# Editing a minibinder against a PIN domain protein

The target is a PIN domain-containing protein from the TACK group.

Target sequence: MIVDTTYLLPLARIRVRTDLLKMVVEGNVRRRVELGDIKVSAISLFELQAKASRLGIPPEYVVDAVSAVLDAFTVIPYYREDVVKMAHELNKRLNDYIDSVILATAVAQREPLVTEDGLVHALRETIRGEYGIEVLRYDDLVK

Starting binder: MTKEERYRKYARLLSGPAKILFILAARDAKSPGFDAETFVNAVKDPESRERLRRLLEEYLEEEQ

Backbone model:
Amino acid sequence: MIVDTTYLLPLARIRVRTDLLKMVVEGNVRRRVELGDIKVSAISLFELQAKASRLGIPPEYVVDAVSAVLDAFTVIPYYREDVVKMAHELNKRLNDYIDSVILATAVAQREPLVTEDGLVHALRETIRGEYGIEVLRYDDLVK
Amino acid sequence: MTKEERYRKYARLLSGPAKILFILAARDAKSPGFDAETFVNAVKDPESRERLRRLLEEYLEEEQ
């Protein structure tokens, strides 16, 4: 499955309500999800660093988080032809290129996307019908 | 060395899913009810899991 940047933030000491990775580690999930099943867009590493910088997170925590993502998860280049083409198409609806890249990555990989984004969820049935992928949120996965 | 500092040291020495586990363990090291064994048991690879157990045992011995 592809997870958006929100679920990576706790690795850099940024607190979020939707601490998916902790729940996966603890086995508190409704479906079979393991850390080895997690994929991310490389653009989420940039977004993580930028957010951590705005929040004044000590850089050593940010380095640890980025290193862990690179070591533990499948990281998909955002510059792949299939991702770029799909992201430009999706951006016409989303008007948010980073979210469009992340969703395009899920489409290109034929994987579910996990996101809390309200607009992506509002388009969930269209995304399922047109691109054949499921859009999930924290509450769909965590017991 | 605190639990947090030790878990960060372990995370830097490890690779793959184990790195995630010890980063989260370091974040939560001071929380009541934190259980590092839960994190270790989530690791599927038997060799990595056993290495993590030995690191945790090492830490517990040093605390004594």

All structures and binding outcomes here are computed predictions, not measurements.

## Trial 1

What happens with arginine in place of the binder's Glu4, alanine in place of Ile20 and glutamine in place of Asp28?

Prediction: The edits are expected to hurt. Ile20, on helix 2, fills a hydrophobic patch formed by target Leu11, Leu35, Ala68, Ala72 and Phe73, which alanine hardly reaches. Salt bridges to target Arg13 and Lys22 also vanish, so the blame may be shared. The starting binder remains the parent, the best design so far.

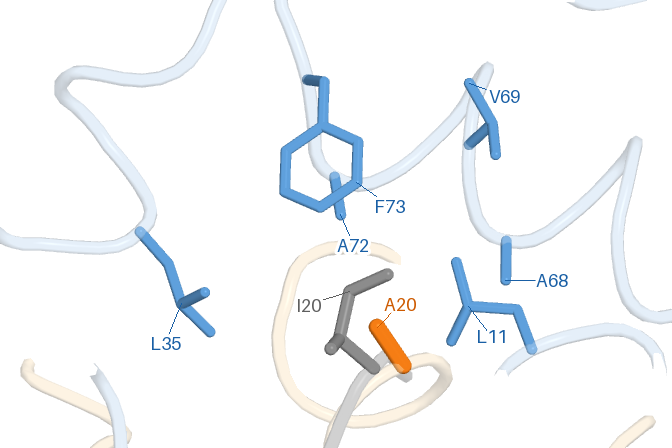
Alanine in place of Ile20 near target Leu11, Ala68 and Ala72, with the old side chain gray, the new orange and target residues blue. These views use one predicted model apiece and draw its polar contacts as dashes; the text counts only contacts that most of the models share.

## Trial 2

What about isoleucine in place of Lys19, tryptophan in place of Leu24 and tyrosine in place of Ala26, all on binder helix 2?

Prediction: This is a far poorer predicted binder, with no reliable docked structure. In the parent, Lys19 pairs with target Asp71, and Leu24 rests against target Leu11 and Leu21. Lost charge and added bulk could both matter.

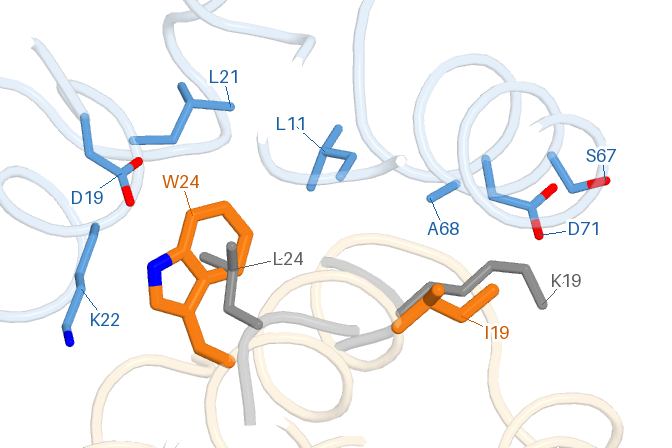
Tryptophan in place of Leu24 and isoleucine in place of Lys19, with target Leu11, Leu21 and Asp71.

## Trial 3

How does isoleucine fare in place of the binder's Leu24?

Prediction: The edit is computed to be neutral, and the parent stays. Isoleucine keeps contact with target Leu21 while trading Leu11 for Lys22, suggesting that a similarly sized hydrophobic residue is tolerated.

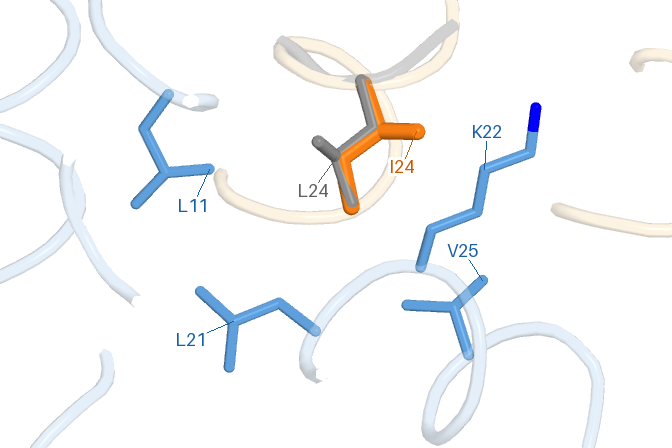
Isoleucine in place of Leu24, with target Leu11, Leu21 and Lys22.

## Trial 4

What if helix 2 carries methionine in place of Ile23 and leucine in place of Arg27?

Prediction: The pair is computed to be unfavorable. Methionine retains contact with target Leu11 and Asp64. Leucine gives up a salt bridge to target Asp19 but reaches Pro10 and Arg15. These contacts do not clearly explain the decline.

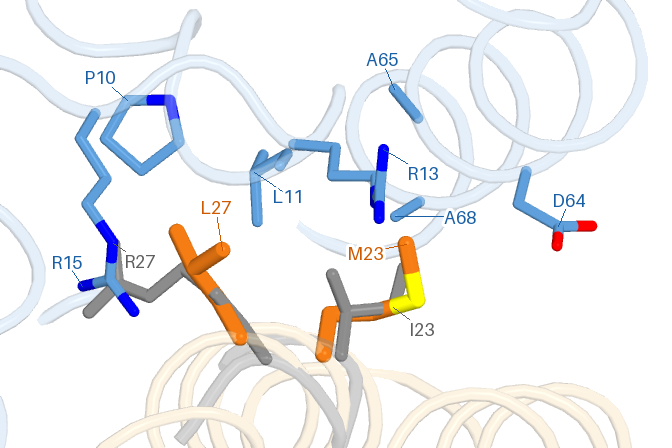
Leucine in place of Arg27 and methionine in place of Ile23, with target Pro10, Leu11, Arg15 and Asp64.

## Trial 5

What does phenylalanine do in place of the binder's Ile23?

Prediction: It is expected to hurt, and the binder's placement becomes uncertain. Isoleucine lies against target Leu11 and Asp64, where an aromatic ring probably lacks room.

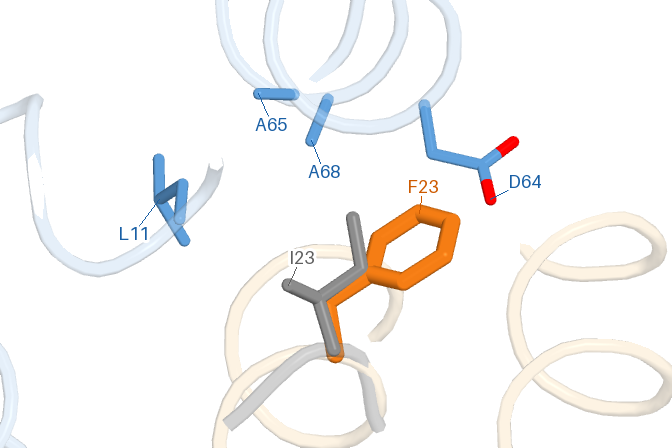
Phenylalanine in place of Ile23, with target Leu11, Asp64 and Ala68.

## Trial 6

How does the binder respond to aspartate in place of Ala26, tryptophan in place of Arg27 and leucine in place of Phe39?

Prediction: The set is computed to be strongly unfavorable, leaving no trustworthy complex. The parent's positions 26 and 27 lie by target Arg13, while Phe39, on helix 3, touches target Val25. Crowding or lost packing is plausible, but no edit is isolated.

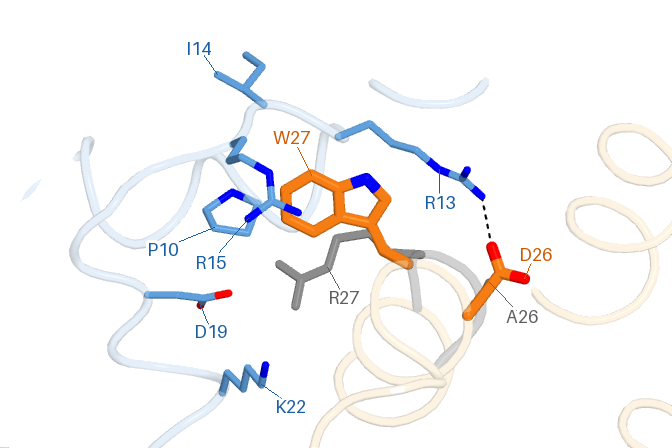
Tryptophan in place of Arg27 and aspartate in place of Ala26, with target Arg13, Asp19 and Lys22.

## Trial 7

What follows from leucine in place of both Asp28 and Phe39 in the binder?

Prediction: A much poorer predicted binder results, and its contacts cannot be assigned. Leucine cannot reproduce Asp28's salt bridge to target Lys22. Both trials replacing Phe39 fare badly, hinting that its ring matters against target Val25, though neither changes it alone.

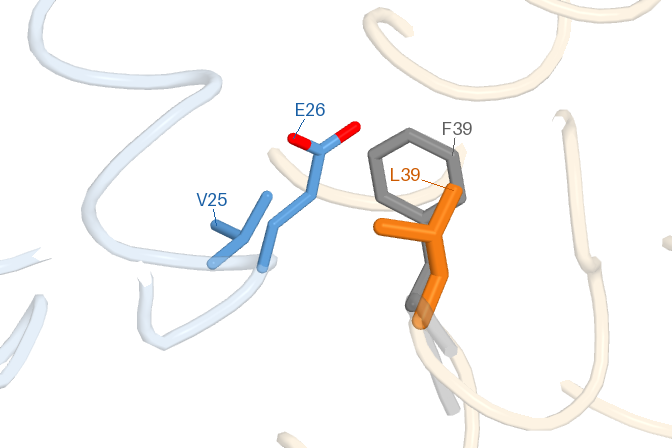
Leucine in place of Phe39, with target Val25 and Glu26.

## Trial 8

What about serine in place of the binder's Gly16, with glutamate in place of its Leu21 and Arg27?

Prediction: These edits are expected to hurt, and the docking is unresolved. The parent's Gly16 sits in a loop grazing target Asp71 and Ala72, and its Leu21 covers target Val25. Putting a charge against that valine is one possible cost.

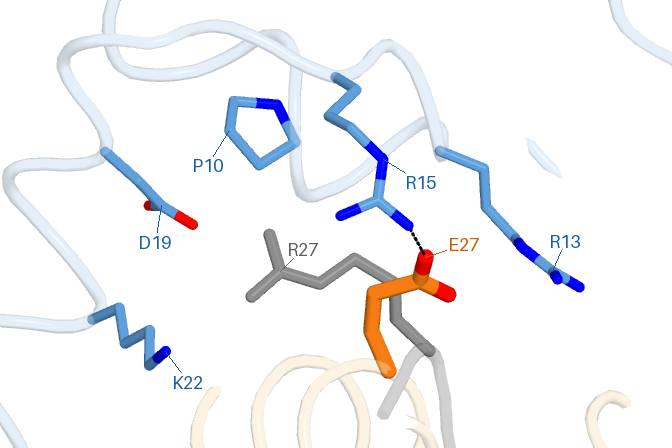
Glutamate in place of Arg27, with target Arg13, Asp19 and Lys22.

## Trial 9

What happens with proline in place of the binder's Glu4 and alanine in place of Arg27?

Prediction: This is a far better predicted binder and becomes the parent. Early in helix 1, position 4 exchanges a salt bridge to target Arg13 and a hydrogen bond to Tyr61 for packing against Pro58, Glu60 and Tyr61. Proline is often tolerated near a helix's start, and its ring suits aromatic neighbors.

Ala27 loses the bridge to target Asp19 but removes a positive charge near target Lys22. Binder Tyr7 also gains contact with target Tyr61 and Asp64. Better packing and less repulsion may both contribute; neither edit is tested alone.

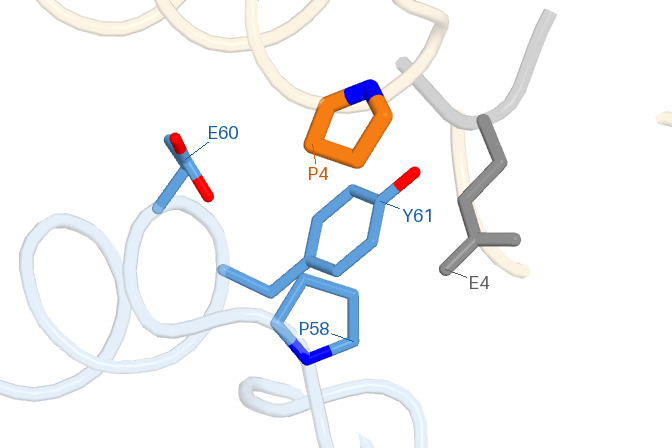
Proline in place of Glu4, with target Pro58, Glu60 and Tyr61 and the old binder overlaid on the new pose.

## Trial 10

How does alanine fare in place of the binder's Leu24?

Prediction: It is expected to hurt greatly, and no dependable binding mode emerges. A methyl group probably cannot cover target Leu11 and Leu21. Since isoleucine is tolerated in the earlier parent, this position seems to need hydrophobic bulk.

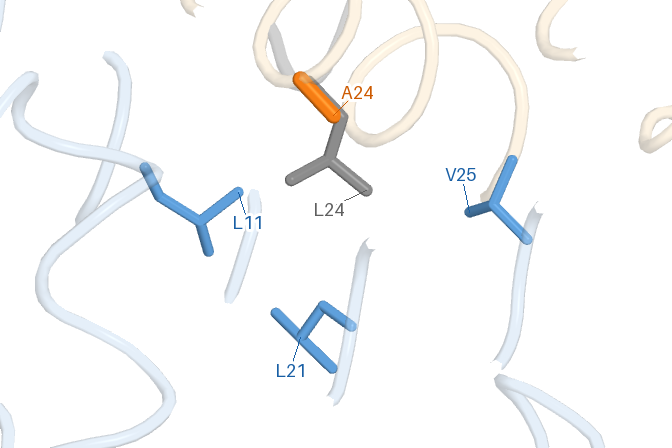
Alanine in place of Leu24, with target Leu11, Leu21 and Val25.

## Trial 11

What does histidine do in place of Arg8 on binder helix 1?

Prediction: The edit is computed to be favorable and joins the parent. Histidine stays against target Glu60 and replaces the salt bridge to Asp64 with packing and a hydrogen bond. A compact polar ring may fit this acidic surface better than a long, flexible arginine.

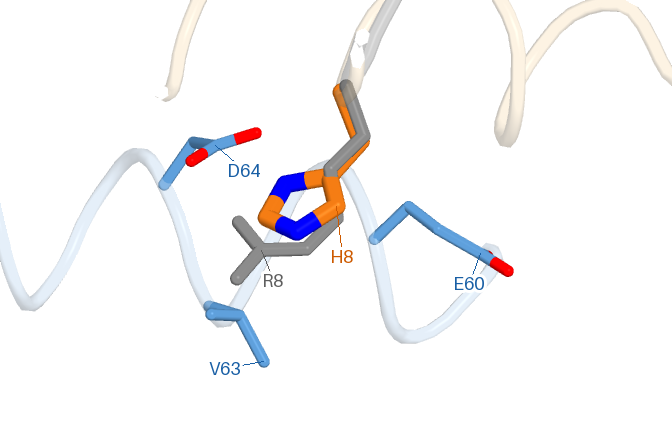
Histidine in place of Arg8, with target Glu60, Val63 and Asp64.

## Trial 12

What if the binder has valine in place of Tyr7, asparagine in place of Lys19 and glutamine in place of Ala27?

Prediction: Together they are computed to be very unfavorable. Val7 keeps target Tyr61 but loses Arg13 and Asp64. Asn19 forfeits the salt bridge to target Asp64 and hydrogen bond to Ser67 that lysine makes in this parent. Gln27 adds a hydrogen bond to the backbone of target Pro10, apparently without offsetting the losses.

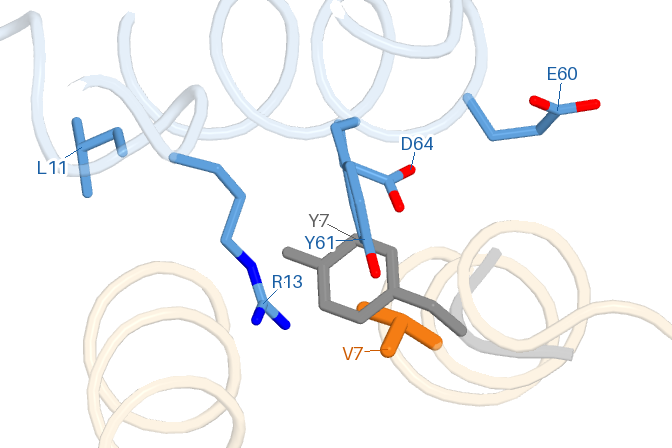
Valine in place of Tyr7, with target Arg13, Tyr61 and Asp64.

## Trial 13

How does the binder respond to threonine in place of Tyr7, leucine in place of Ile20 and valine in place of Ile23?

Prediction: The combination is expected to help, and all three edits carry forward. Leu20 adds target Leu35 to the parent's contacts, and Val23 adds target Ala68, suggesting that helix 2 seats more snugly. Thr7 sheds the same contacts as Val7, so that loss alone is unlikely to explain the previous trial.

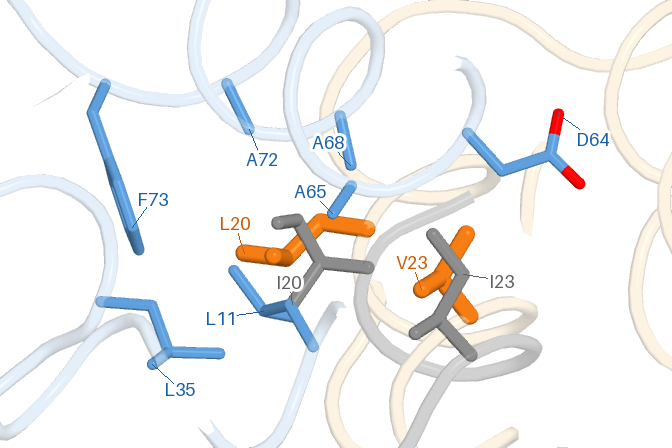
Leucine in place of Ile20 and valine in place of Ile23, with target Leu11, Leu35, Ala68 and Phe73.

## Trial 14

What follows from histidine in place of the binder's Leu20 and tyrosine in place of Lys44?

Prediction: The variant is a far poorer predicted binder and cannot be placed reliably. Polar histidine probably suits the hydrophobic patch around target Ala68 and Phe73 badly. Tyrosine also removes the loop charge that pairs with target Glu34.

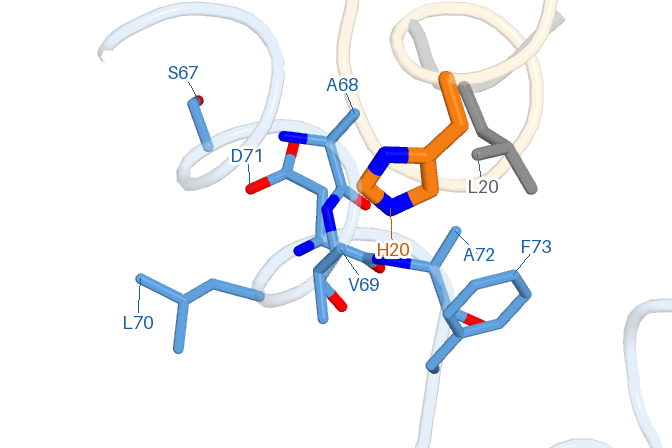
Histidine in place of Leu20, with target Ala68, Ala72 and Phe73 and the variant overlaid on the parent's pose.

## Trial 15

What about serine in place of the binder's Pro4, valine in place of Lys19 and phenylalanine in place of Val23?

Prediction: They are expected to hurt severely, leaving the interface uncertain. Gone are the proline that meets target Tyr61 and the lysine that now pairs with target Asp71. Phenylalanine, already unfavorable alone at position 23, may again cause crowding.

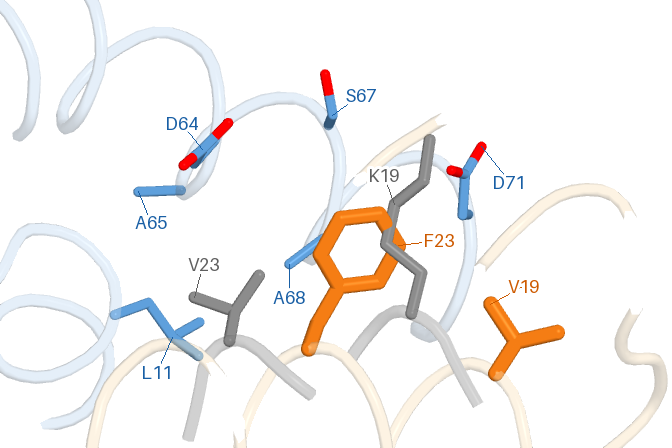
Phenylalanine in place of Val23 and valine in place of Lys19, with target Leu11, Ala68 and Asp71.

## Trial 16

What happens with glutamate in place of Ala11 on binder helix 1 and leucine in place of Ala42 on helix 3?

Prediction: The pair is computed to be unfavorable. Glu11 gains a hydrogen bond to target Ser67 but brings negative charge beside Asp64, a likely penalty. Leu42 presses against target Val25, while binder Leu21 and Thr38 lose contact with target Val25 and Glu26, respectively.

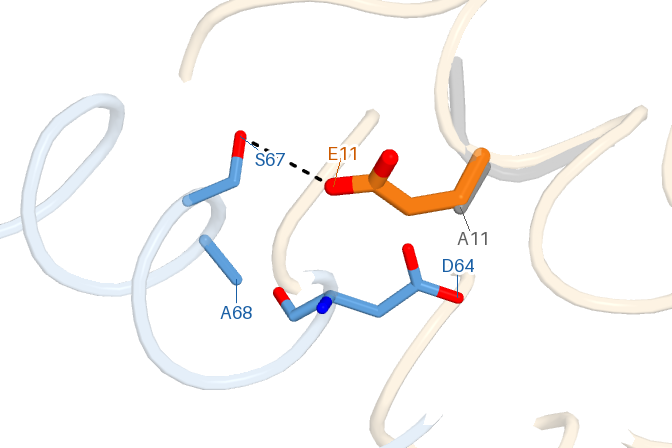
Glutamate in place of Ala11, with target Asp64, Ser67 and Ala68.

## What does this target want from a binder?

The best design comes from trial 13 and is a far better predicted binder than the start. It carries Pro4, Thr7, His8, Leu20, Val23 and Ala27.

Final binder: MTKPERTHKYARLLSGPAKLLFVLAAADAKSPGFDAETFVNAVKDPESRERLRRLLEEYLEEEQ

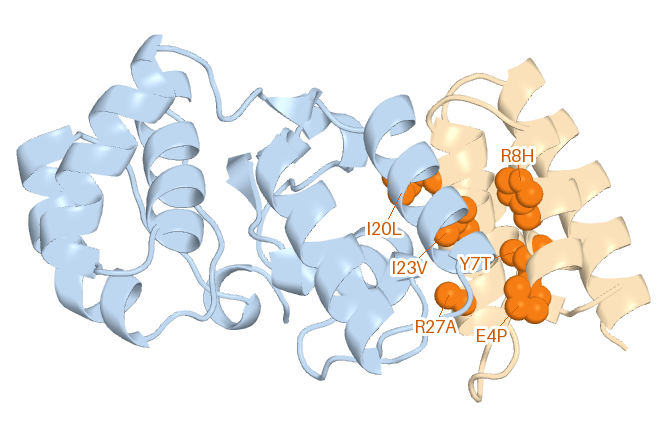
The final complex, with the target pale blue, the binder pale orange and side chains that differ from the start as orange spheres.

The predictions favor an aliphatic face on binder helix 2: Leu20, Val23 and Leu24 around target Leu11. Beside it, binder Leu21 and Phe39 cover target Val25. On helix 1, they favor Pro4 against target Tyr61 and His8 hydrogen-bonding to target Asp64. The best design also has small, neutral Ala27 by target Arg13, and keeps Lys19, Asp28 and Lys44 paired with target Asp71, Lys22 and Glu34, respectively. Of the adopted edits, only His8 is tested alone.

Single edits argue against an aromatic ring at binder position 23 or alanine at 24. With less certainty, combined edits argue against small or polar residues at 20, acids at 11 or 21, and giving up those three salt bridges.